A nanobody against a sugar fermentation stimulation protein homolog

A leucine ends the target chain, the sugar fermentation stimulation protein homolog of Caldivirga maquilingensis, and offers a binding partner both a hydrophobic side chain and backbone groups for hydrogen bonding. This study followed a nanobody (VHH) modelled against that tail and its surroundings. All structures and binding outcomes here were computed predictions, not measurements.

Target sequence: MLGFTINKPDVEGVFIKRINRFLGIGLINGVESLVHIHDPGRLKELLKPGIKFYAYHKDSGKTRFYLTAVDLGNELVLINSAIHNNVAAWLIENGLILKGYEVLRREPRFSGGRFDLMLKSPKGGYTMVEVKGVTLEEDGVAKFPDAPTLRGARHMIKLAKAIEEGYEAYVIFLVLRSNALLFTPNVSLDPRFSNALKYAIEHGVKVLAYKLALTRDWVLLPMGRVNVIL

Starting nanobody: EVQVVESGGGLVQPGGSLRLSCAASGFTFSSSSYALGWYRQAPGNQHERVAIILSDGSTHYPDSVKGRFTISRDNAKNTGYLQMNSLKSEDTAVYYCATYKRYGGVLSPTYWGQGTQVTVSS

Backbone model:
Amino acid sequence: MLGFTINKPDVEGVFIKRINRFLGIGLINGVESLVHIHDPGRLKELLKPGIKFYAYHKDSGKTRFYLTAVDLGNELVLINSAIHNNVAAWLIENGLILKGYEVLRREPRFSGGRFDLMLKSPKGGYTMVEVKGVTLEEDGVAKFPDAPTLRGARHMIKLAKAIEEGYEAYVIFLVLRSNALLFTPNVSLDPRFSNALKYAIEHGVKVLAYKLALTRDWVLLPMGRVNVIL
Amino acid sequence: EVQVVESGGGLVQPGGSLRLSCAASGFTFSSSSYALGWYRQAPGNQHERVAIILSDGSTHYPDSVKGRFTISRDNAKNTGYLQMNSLKSEDTAVYYCATYKRYGGVLSPTYWGQGTQVTVSS
């Protein structure tokens, strides 16, 4: 079965509460423990008291737990933004999206900053890519962002600038909710990001939304493209 | 040119029903991979999408109308519909039909009707 395998989590626990954007408390083997969270989203529908979660255990002189997934019963949801670029690159390398494109490098420099990926198109040009993970889903609609993101809005403007400089440009939304039927920008939460995305599209930036489902064998299964609706 | 025209709005009591129509000209639903959607706007509010039907026939509704509203289309009549049941005062708005065009990998609402008023009041 073609899929992106992630490392199996070391521990499981029950979520108690979120302290801040990067930290929560979970019950692991009967002990209340700090859990590091690698996703900037609010995650209100996912990180509820009592929810089962999975984490990596890392002991570098100090015990640390890194949340990687939550278990909603009917699906596992990946909560680890650190691997989004690798998942997107894997999709491209396996011809599941952007068939014929080659991943040339990660984190290419551009105009004082970086994009997530640089590709070579089959026609010989270069393509700049931003990758966004999407975990917010409301009644079959995946939405980005899950928290206001000035950085995300600036990334859309920078992609438009790449078009002006002769690059192709894509934003790729990785839809990490198996029940999502479509994707749309979260206008009510972040009108600035939504406007920046529209601006980028008007300037030639292309948009892809691609769904993946996390299995109980810790494999992200490609589930196909999802319609992006404004 | 492409045009869409809404009809079927009116005044209805809470709990009542209305059926809105969206007559299209300048293209045909059967010859296109366009999507069809219904939006509404109450005074002082932004547009809210209340239904969409995609080219493969799949539909989506927000929670506010799910189970009460049904979008459909009749390719022979080149007409889309919104059946609205169990109407509430909060459904009062101008309802717009929109057709979508694919651009840059995105379905954008491109051609809008002028709107039809729906008022739910006792």

Numbering ran sequentially along each chain, without an antibody scheme. At the start, the binder's CDR3 loop formed backbone hydrogen bonds from Gly104 to target Val207 and from Leu107 to target Val228 and Leu230. Between them, Val106 nestled among target Ile201, Val207, Val228 and Leu230. In CDR2, His60 bonded to the backbone of target Asp139. Each step made one or more swaps in the parent, the best binder up to that point.

The first step, phenylalanine in place of Leu54 and isoleucine in place of Tyr103, was predicted to strengthen binding greatly. In CDR2, Leu54 had only grazed target Asn227 and Ile229, whereas the phenylalanine lay against both and reached target Leu182. In CDR3, Ile103 kept little of the tyrosine's contact with target Ile201, while binder Leu107 gained contact with target Asn227. The broad ring plausibly filled space that leucine left open, although this step could not separate the swaps. Both were carried forward.

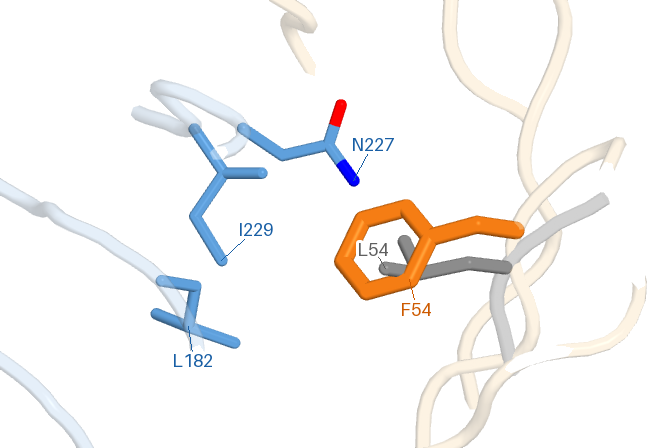
Phenylalanine in place of Leu54, with the old side chain gray, the new one orange, and target Leu182, Asn227 and Ile229 blue. Dashes in these pictures mark polar contacts in a single prediction; the discussion ignores those that don't recur across predictions.

Phenylalanine in place of both Tyr100 and Leu107, in CDR3, was predicted to be advantageous. Position 100 had no lasting target contact in either parent or variant. Phe107 preserved the leucine's backbone bonds and its packing against target Asn227 and Ile229, and binder His60 picked up target Leu181. An aromatic face may have covered the tail better, but such similar contacts did not settle the cause. This variant became the parent.

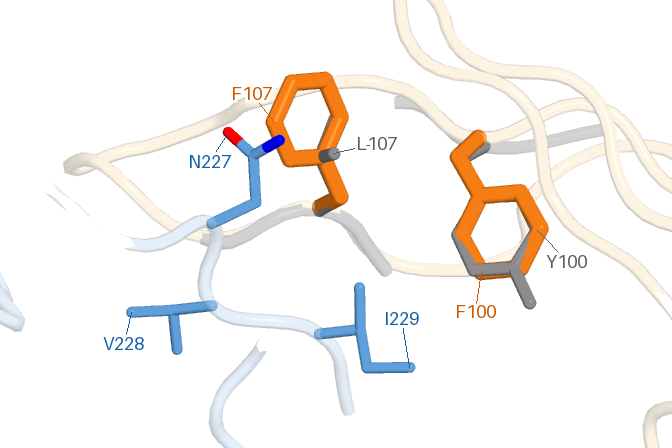
Phenylalanine in place of Leu107 and Tyr100, with target Asn227, Val228 and Ile229.

Leucine in place of Phe54, lysine in place of Arg102 and leucine in place of Thr110 were together predicted to weaken binding. Leu54 held target Asn227 but lost Leu182 and Ile229. In CDR3, the lysine shed the arginine's close approach to the like-charged target Arg225, position 110 stayed out of the interface, and Phe100 gained contact with target Ile229. The lost hydrophobic packing may have outweighed these gains, and the parent was kept.

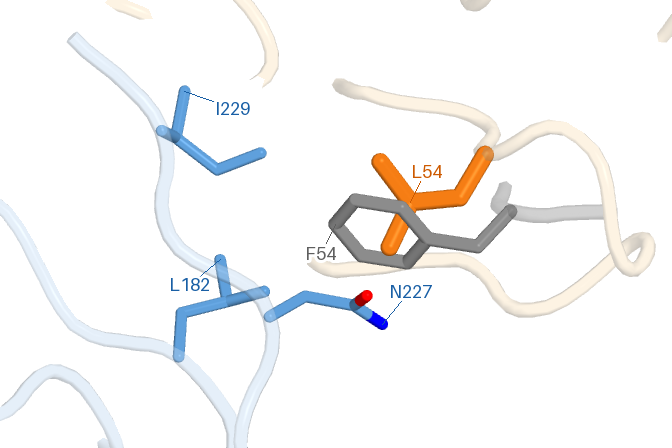
Leucine in place of Phe54, beside target Leu182, Asn227 and Ile229.

Isoleucine in place of Ser108, a single swap in CDR3, was predicted to strengthen binding. The small, polar serine had scarcely reached target Leu230, while isoleucine rested against it. Giving the terminal leucine a nonpolar neighbour probably buried more hydrophobic surface, and Ile108 joined the parent.

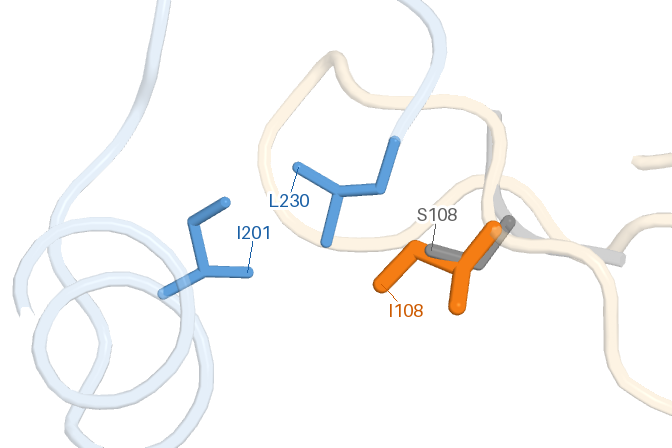
Isoleucine in place of Ser108, with target Ile201 and Leu230.

The next step put alanine in place of Phe54 and methionine in place of Gly104, and was predicted to be damaging. Alanine retained only a glancing contact with target Asn227, to which binder Ser58 now hydrogen-bonded. Methionine kept the backbone bond to target Val207 and spread over target Ile201, Gly204, Val205 and Lys206. That added surface apparently could not make up for the missing ring, though methionine may have carried its own cost. Neither swap was kept.

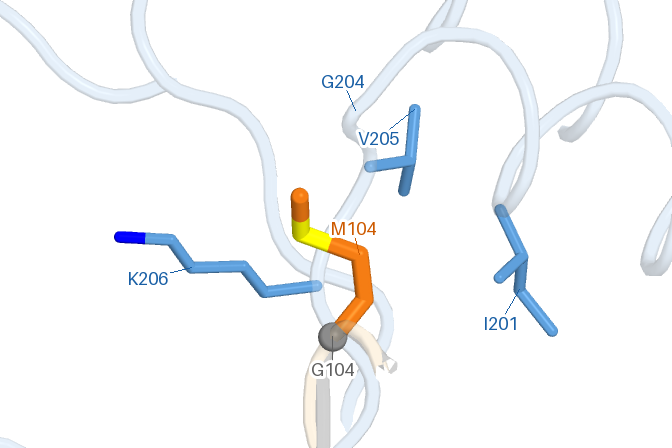
Methionine in place of Gly104, with target Ile201, Gly204, Val205 and Lys206.

With alanine in place of Gly105 and histidine in place of Phe107, binding was predicted to weaken. Alanine, like glycine, merely brushed target Val207 and Val228. Histidine kept the phenylalanine's contacts and added a hydrogen bond to the backbone of target Val228. Elsewhere in CDR3, Arg102 moved away from target Arg225, Gly104 lost its bond to target Val207, and Pro109 left target Leu230. Either a stiffer backbone at 105 or a more polar ring at 107 could have unsettled the loop. The parent stood.

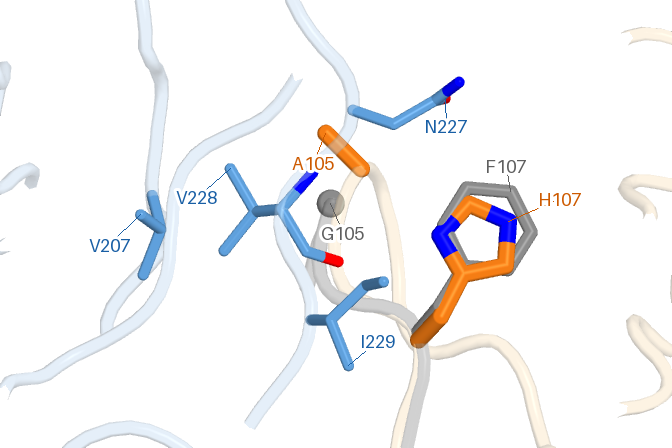
Histidine in place of Phe107 and alanine in place of Gly105, with target Val207, Asn227, Val228 and Ile229.

Leucine in place of Phe54, made alone, was predicted to be damaging. The leucine touched target Asn227 but no longer packed against Leu182 or Ile229. This isolated the value of the phenylalanine, which seemed to lie in bridging two hydrophobic side chains from separate stretches of the target. Phe54 stayed.

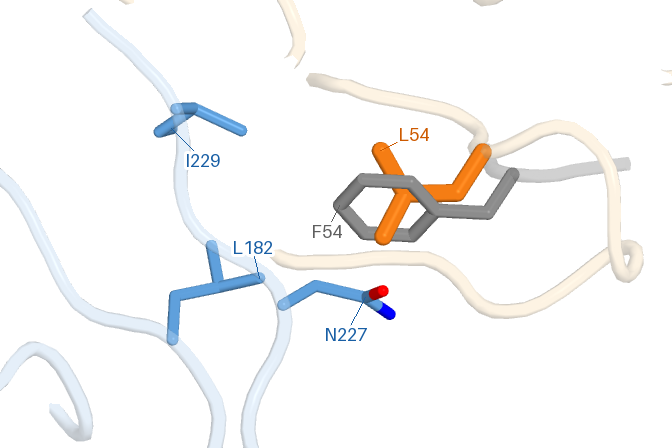
Leucine in place of Phe54, with target Leu182, Asn227 and Ile229.

Tryptophan in place of Ile52, histidine in place of Tyr61 and valine in place of Ile108 were predicted, as a set, to weaken binding. In CDR2, Ile52 had only skimmed target Ile229, and tryptophan pressed against it and against target Leu182 and Thr184. His61 lost the tyrosine's faint contact with target Asp139, while Val108 still met target Leu230. The contacts gave no clear explanation, and all three swaps were dropped.

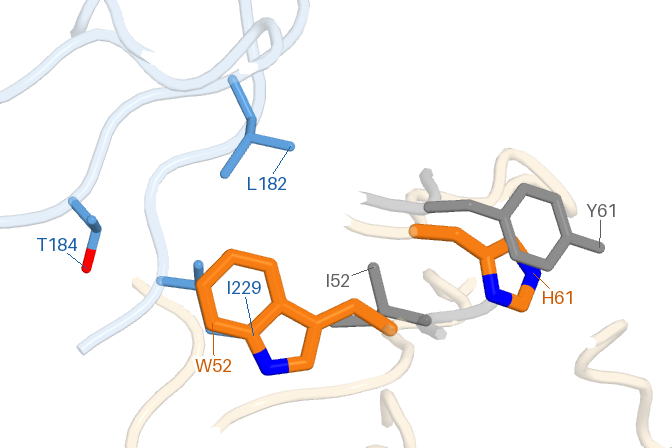
Tryptophan in place of Ile52 and histidine in place of Tyr61, with target Leu182, Thr184 and Ile229.

Lysine in place of Ser55 was predicted to be tolerated, leaving binding about the same. Neither side chain at this CDR2 position engaged the target, which probably explained why added length and charge mattered little. Binder Pro109 lost its contact with target Leu230 at no evident cost. The parent was unchanged.

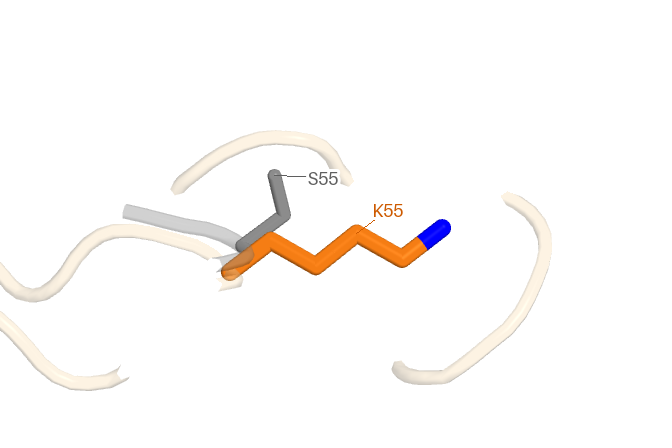
Lysine in place of Ser55, with no target residue near enough to be drawn.

Glutamine in place of both Ser58 and Gly104 was predicted to be neutral. In CDR2, serine had hardly met target Asn227, whereas the longer amide hydrogen-bonded to it and to the backbone of target Leu181. Gln104 kept the backbone bond to target Val207 and lay across target Ile201, Gly204, Val205 and Lys206. The new contacts may only have repaid the cost of ordering flexible, polar side chains and stripping them of water. Neither was adopted.

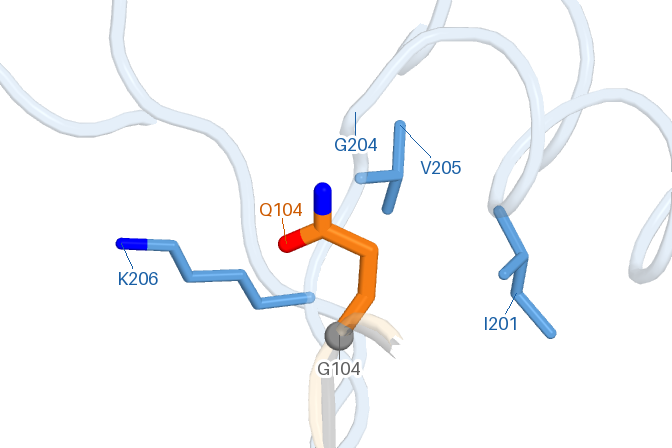
Glutamine in place of Gly104, with target Ile201, Gly204, Val205 and Lys206.

A step with aspartate in place of Phe100 and tyrosine in place of Gly104 was predicted to be severely damaging. Position 100 made no stable target contact before or after, and Tyr104 kept its backbone bond while covering target Ile201, Gly204 and Lys206. The effects spread further. Binder His60 lost its bond to target Asp139, binder Asp63 lost its packing there, and binder Phe107 came off target Ile229. In the binder's framework, Arg49 gained a bond to the backbone of target Leu230, and Lys66 a salt bridge with target Asp139. A charge at the base of CDR3 or a rigid ring at 104 might have disturbed the fit, and both were discarded.

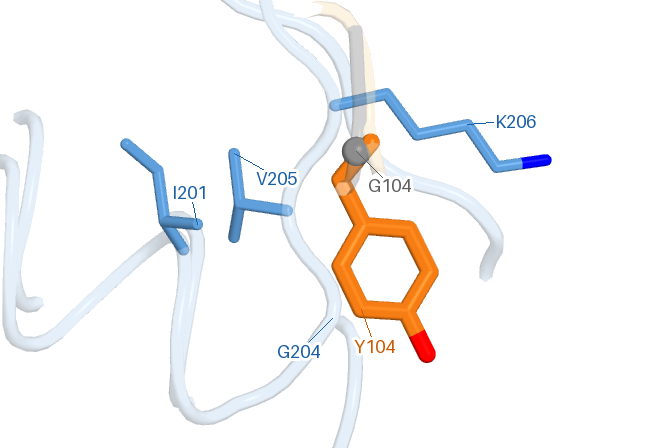
Tyrosine in place of Gly104, with target Ile201, Gly204, Val205 and Lys206.

Valine in place of Ser33 and glutamate in place of Arg102 were predicted to be tolerated, without gain. Position 33, in CDR1, stayed clear of the target. Glutamate removed the like-charge pairing with target Arg225 but formed no steady salt bridge, suggesting that the repulsion had been minor. The parent was retained.

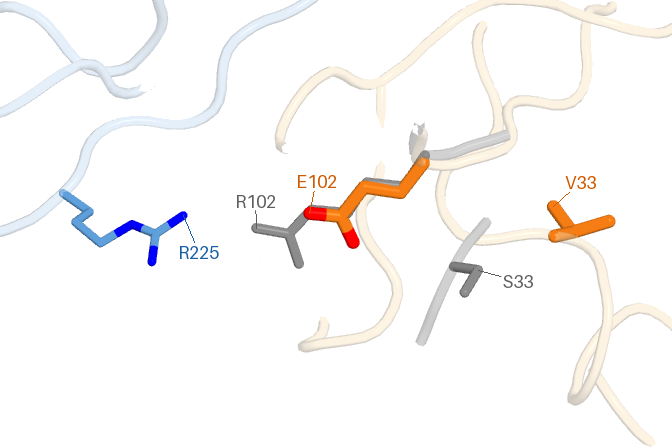
Glutamate in place of Arg102 and valine in place of Ser33, with target Arg225.

Lysine in place of Ser55, tyrosine in place of His60 and arginine in place of Lys101 were jointly predicted to be advantageous. Tyr60 kept the histidine's bond to the backbone of target Asp139 and its packing with target Val141, Leu181 and Leu182, and extended to target Gly140. Positions 55 and 101 remained out of contact. Binder Ile103 settled onto target Ile201, while binder Pro109 left target Leu230. The larger ring at 60 was a plausible contributor, since Lys55 alone had been neutral, but its effect was not separated from that of Arg101. All three entered the parent.

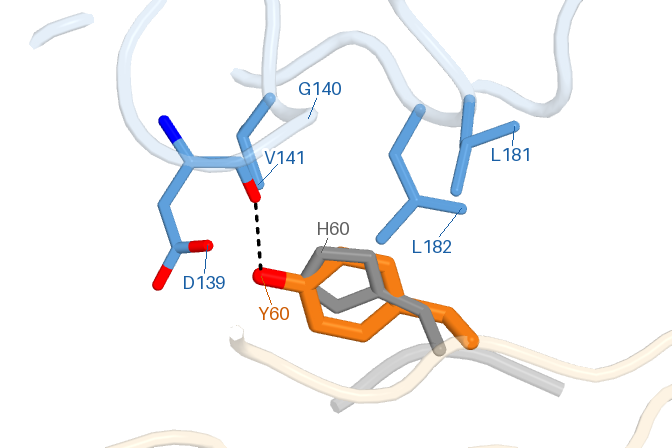
Tyrosine in place of His60, with target Asp139, Gly140, Val141, Leu181 and Leu182.

Leucine in place of Phe54 with aspartate in place of Gly104 was predicted to weaken binding greatly. Leu54 made only slight contact with target Asn227 and Ile229, and Asp104 lost the backbone bond to target Val207, just grazing it and Lys206. The nanobody shifted on the target. Its Tyr60 and Asp63 lost their hydrogen bonds to target Asp139, while its Tyr39 and Arg49 bonded to the backbone of target Leu230, Arg49 also reaching target Thr184. Either swap could have contributed, and neither was kept.

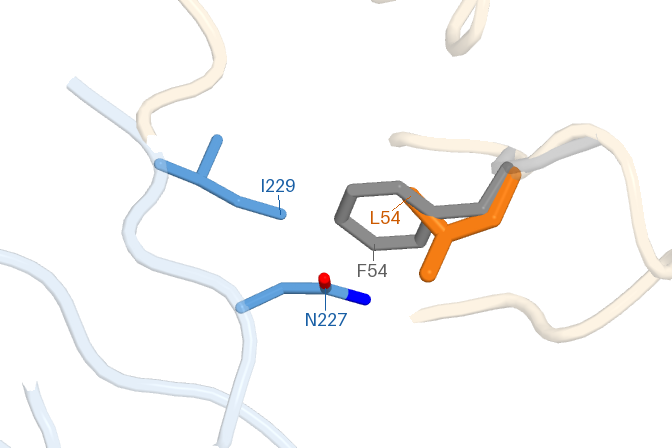
Leucine in place of Phe54, with the old binder laid onto the new pose beside target Asn227 and Ile229.

Leucine in place of Phe54, alone in this newer parent, was predicted to be severely damaging. Packing against target Leu182 and Ile229 again disappeared. Binder Pro109 regained target Leu230, but binder Tyr60 and Asp63 lost their bonds to target Asp139, and Tyr60 left target Val141. A large loss therefore did not require Asp104, and the ring at 54 appeared to help seat its neighbours. The swap was rejected.

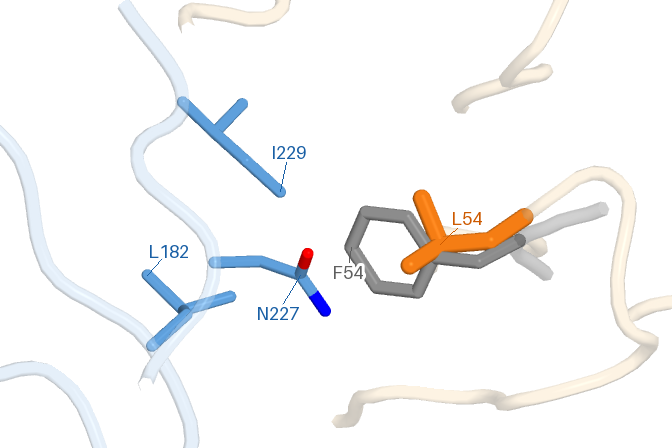
Leucine in place of Phe54, shown with target Leu182, Asn227 and Ile229.

The best design overall came from the step that introduced Tyr60. It carried Phe54, Lys55, Tyr60, Phe100, Arg101, Ile103, Phe107 and Ile108, had a confidently modelled interface, and was predicted to bind far better than the starting nanobody.

Its sequence: EVQVVESGGGLVQPGGSLRLSCAASGFTFSSSSYALGWYRQAPGNQHERVAIIFKDGSTYYPDSVKGRFTISRDNAKNTGYLQMNSLKSEDTAVYYCATFRRIGGVFIPTYWGQGTQVTVSS

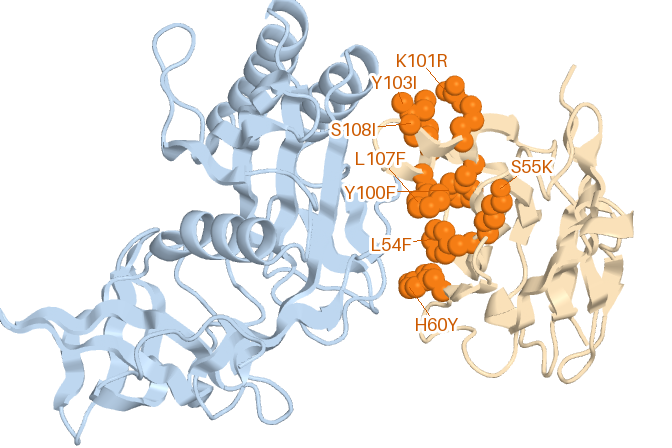
The whole final complex, with the target pale blue, the binder pale orange and the side chains that differ from the start as orange spheres.

The predictions favored a binder that paired its backbone with the target's tail and surrounded that tail with hydrophobic side chains. In CDR3, this meant backbone bonds from positions 104 and 107, valine at 106, and isoleucine at 108 against target Leu230. Phenylalanines at 100 and 107 were favored as a pair. In CDR2, the clearest preference was for phenylalanine at 54, spanning target Leu182 and Ile229, accompanied by a hydrogen-bonding aromatic residue at 60, tyrosine in the best design, beside target Asp139.

The predictions disfavored smaller side chains at binder position 54. They also went against combinations containing aspartate at 100, tryptophan at 52, or alanine at 105 with histidine at 107, although those swaps were never tested singly. No variant that replaced Gly104 improved on its parent, even when it touched more of the target, so added contact appeared to matter less than preserving the backbone pairing and the aromatic bridge.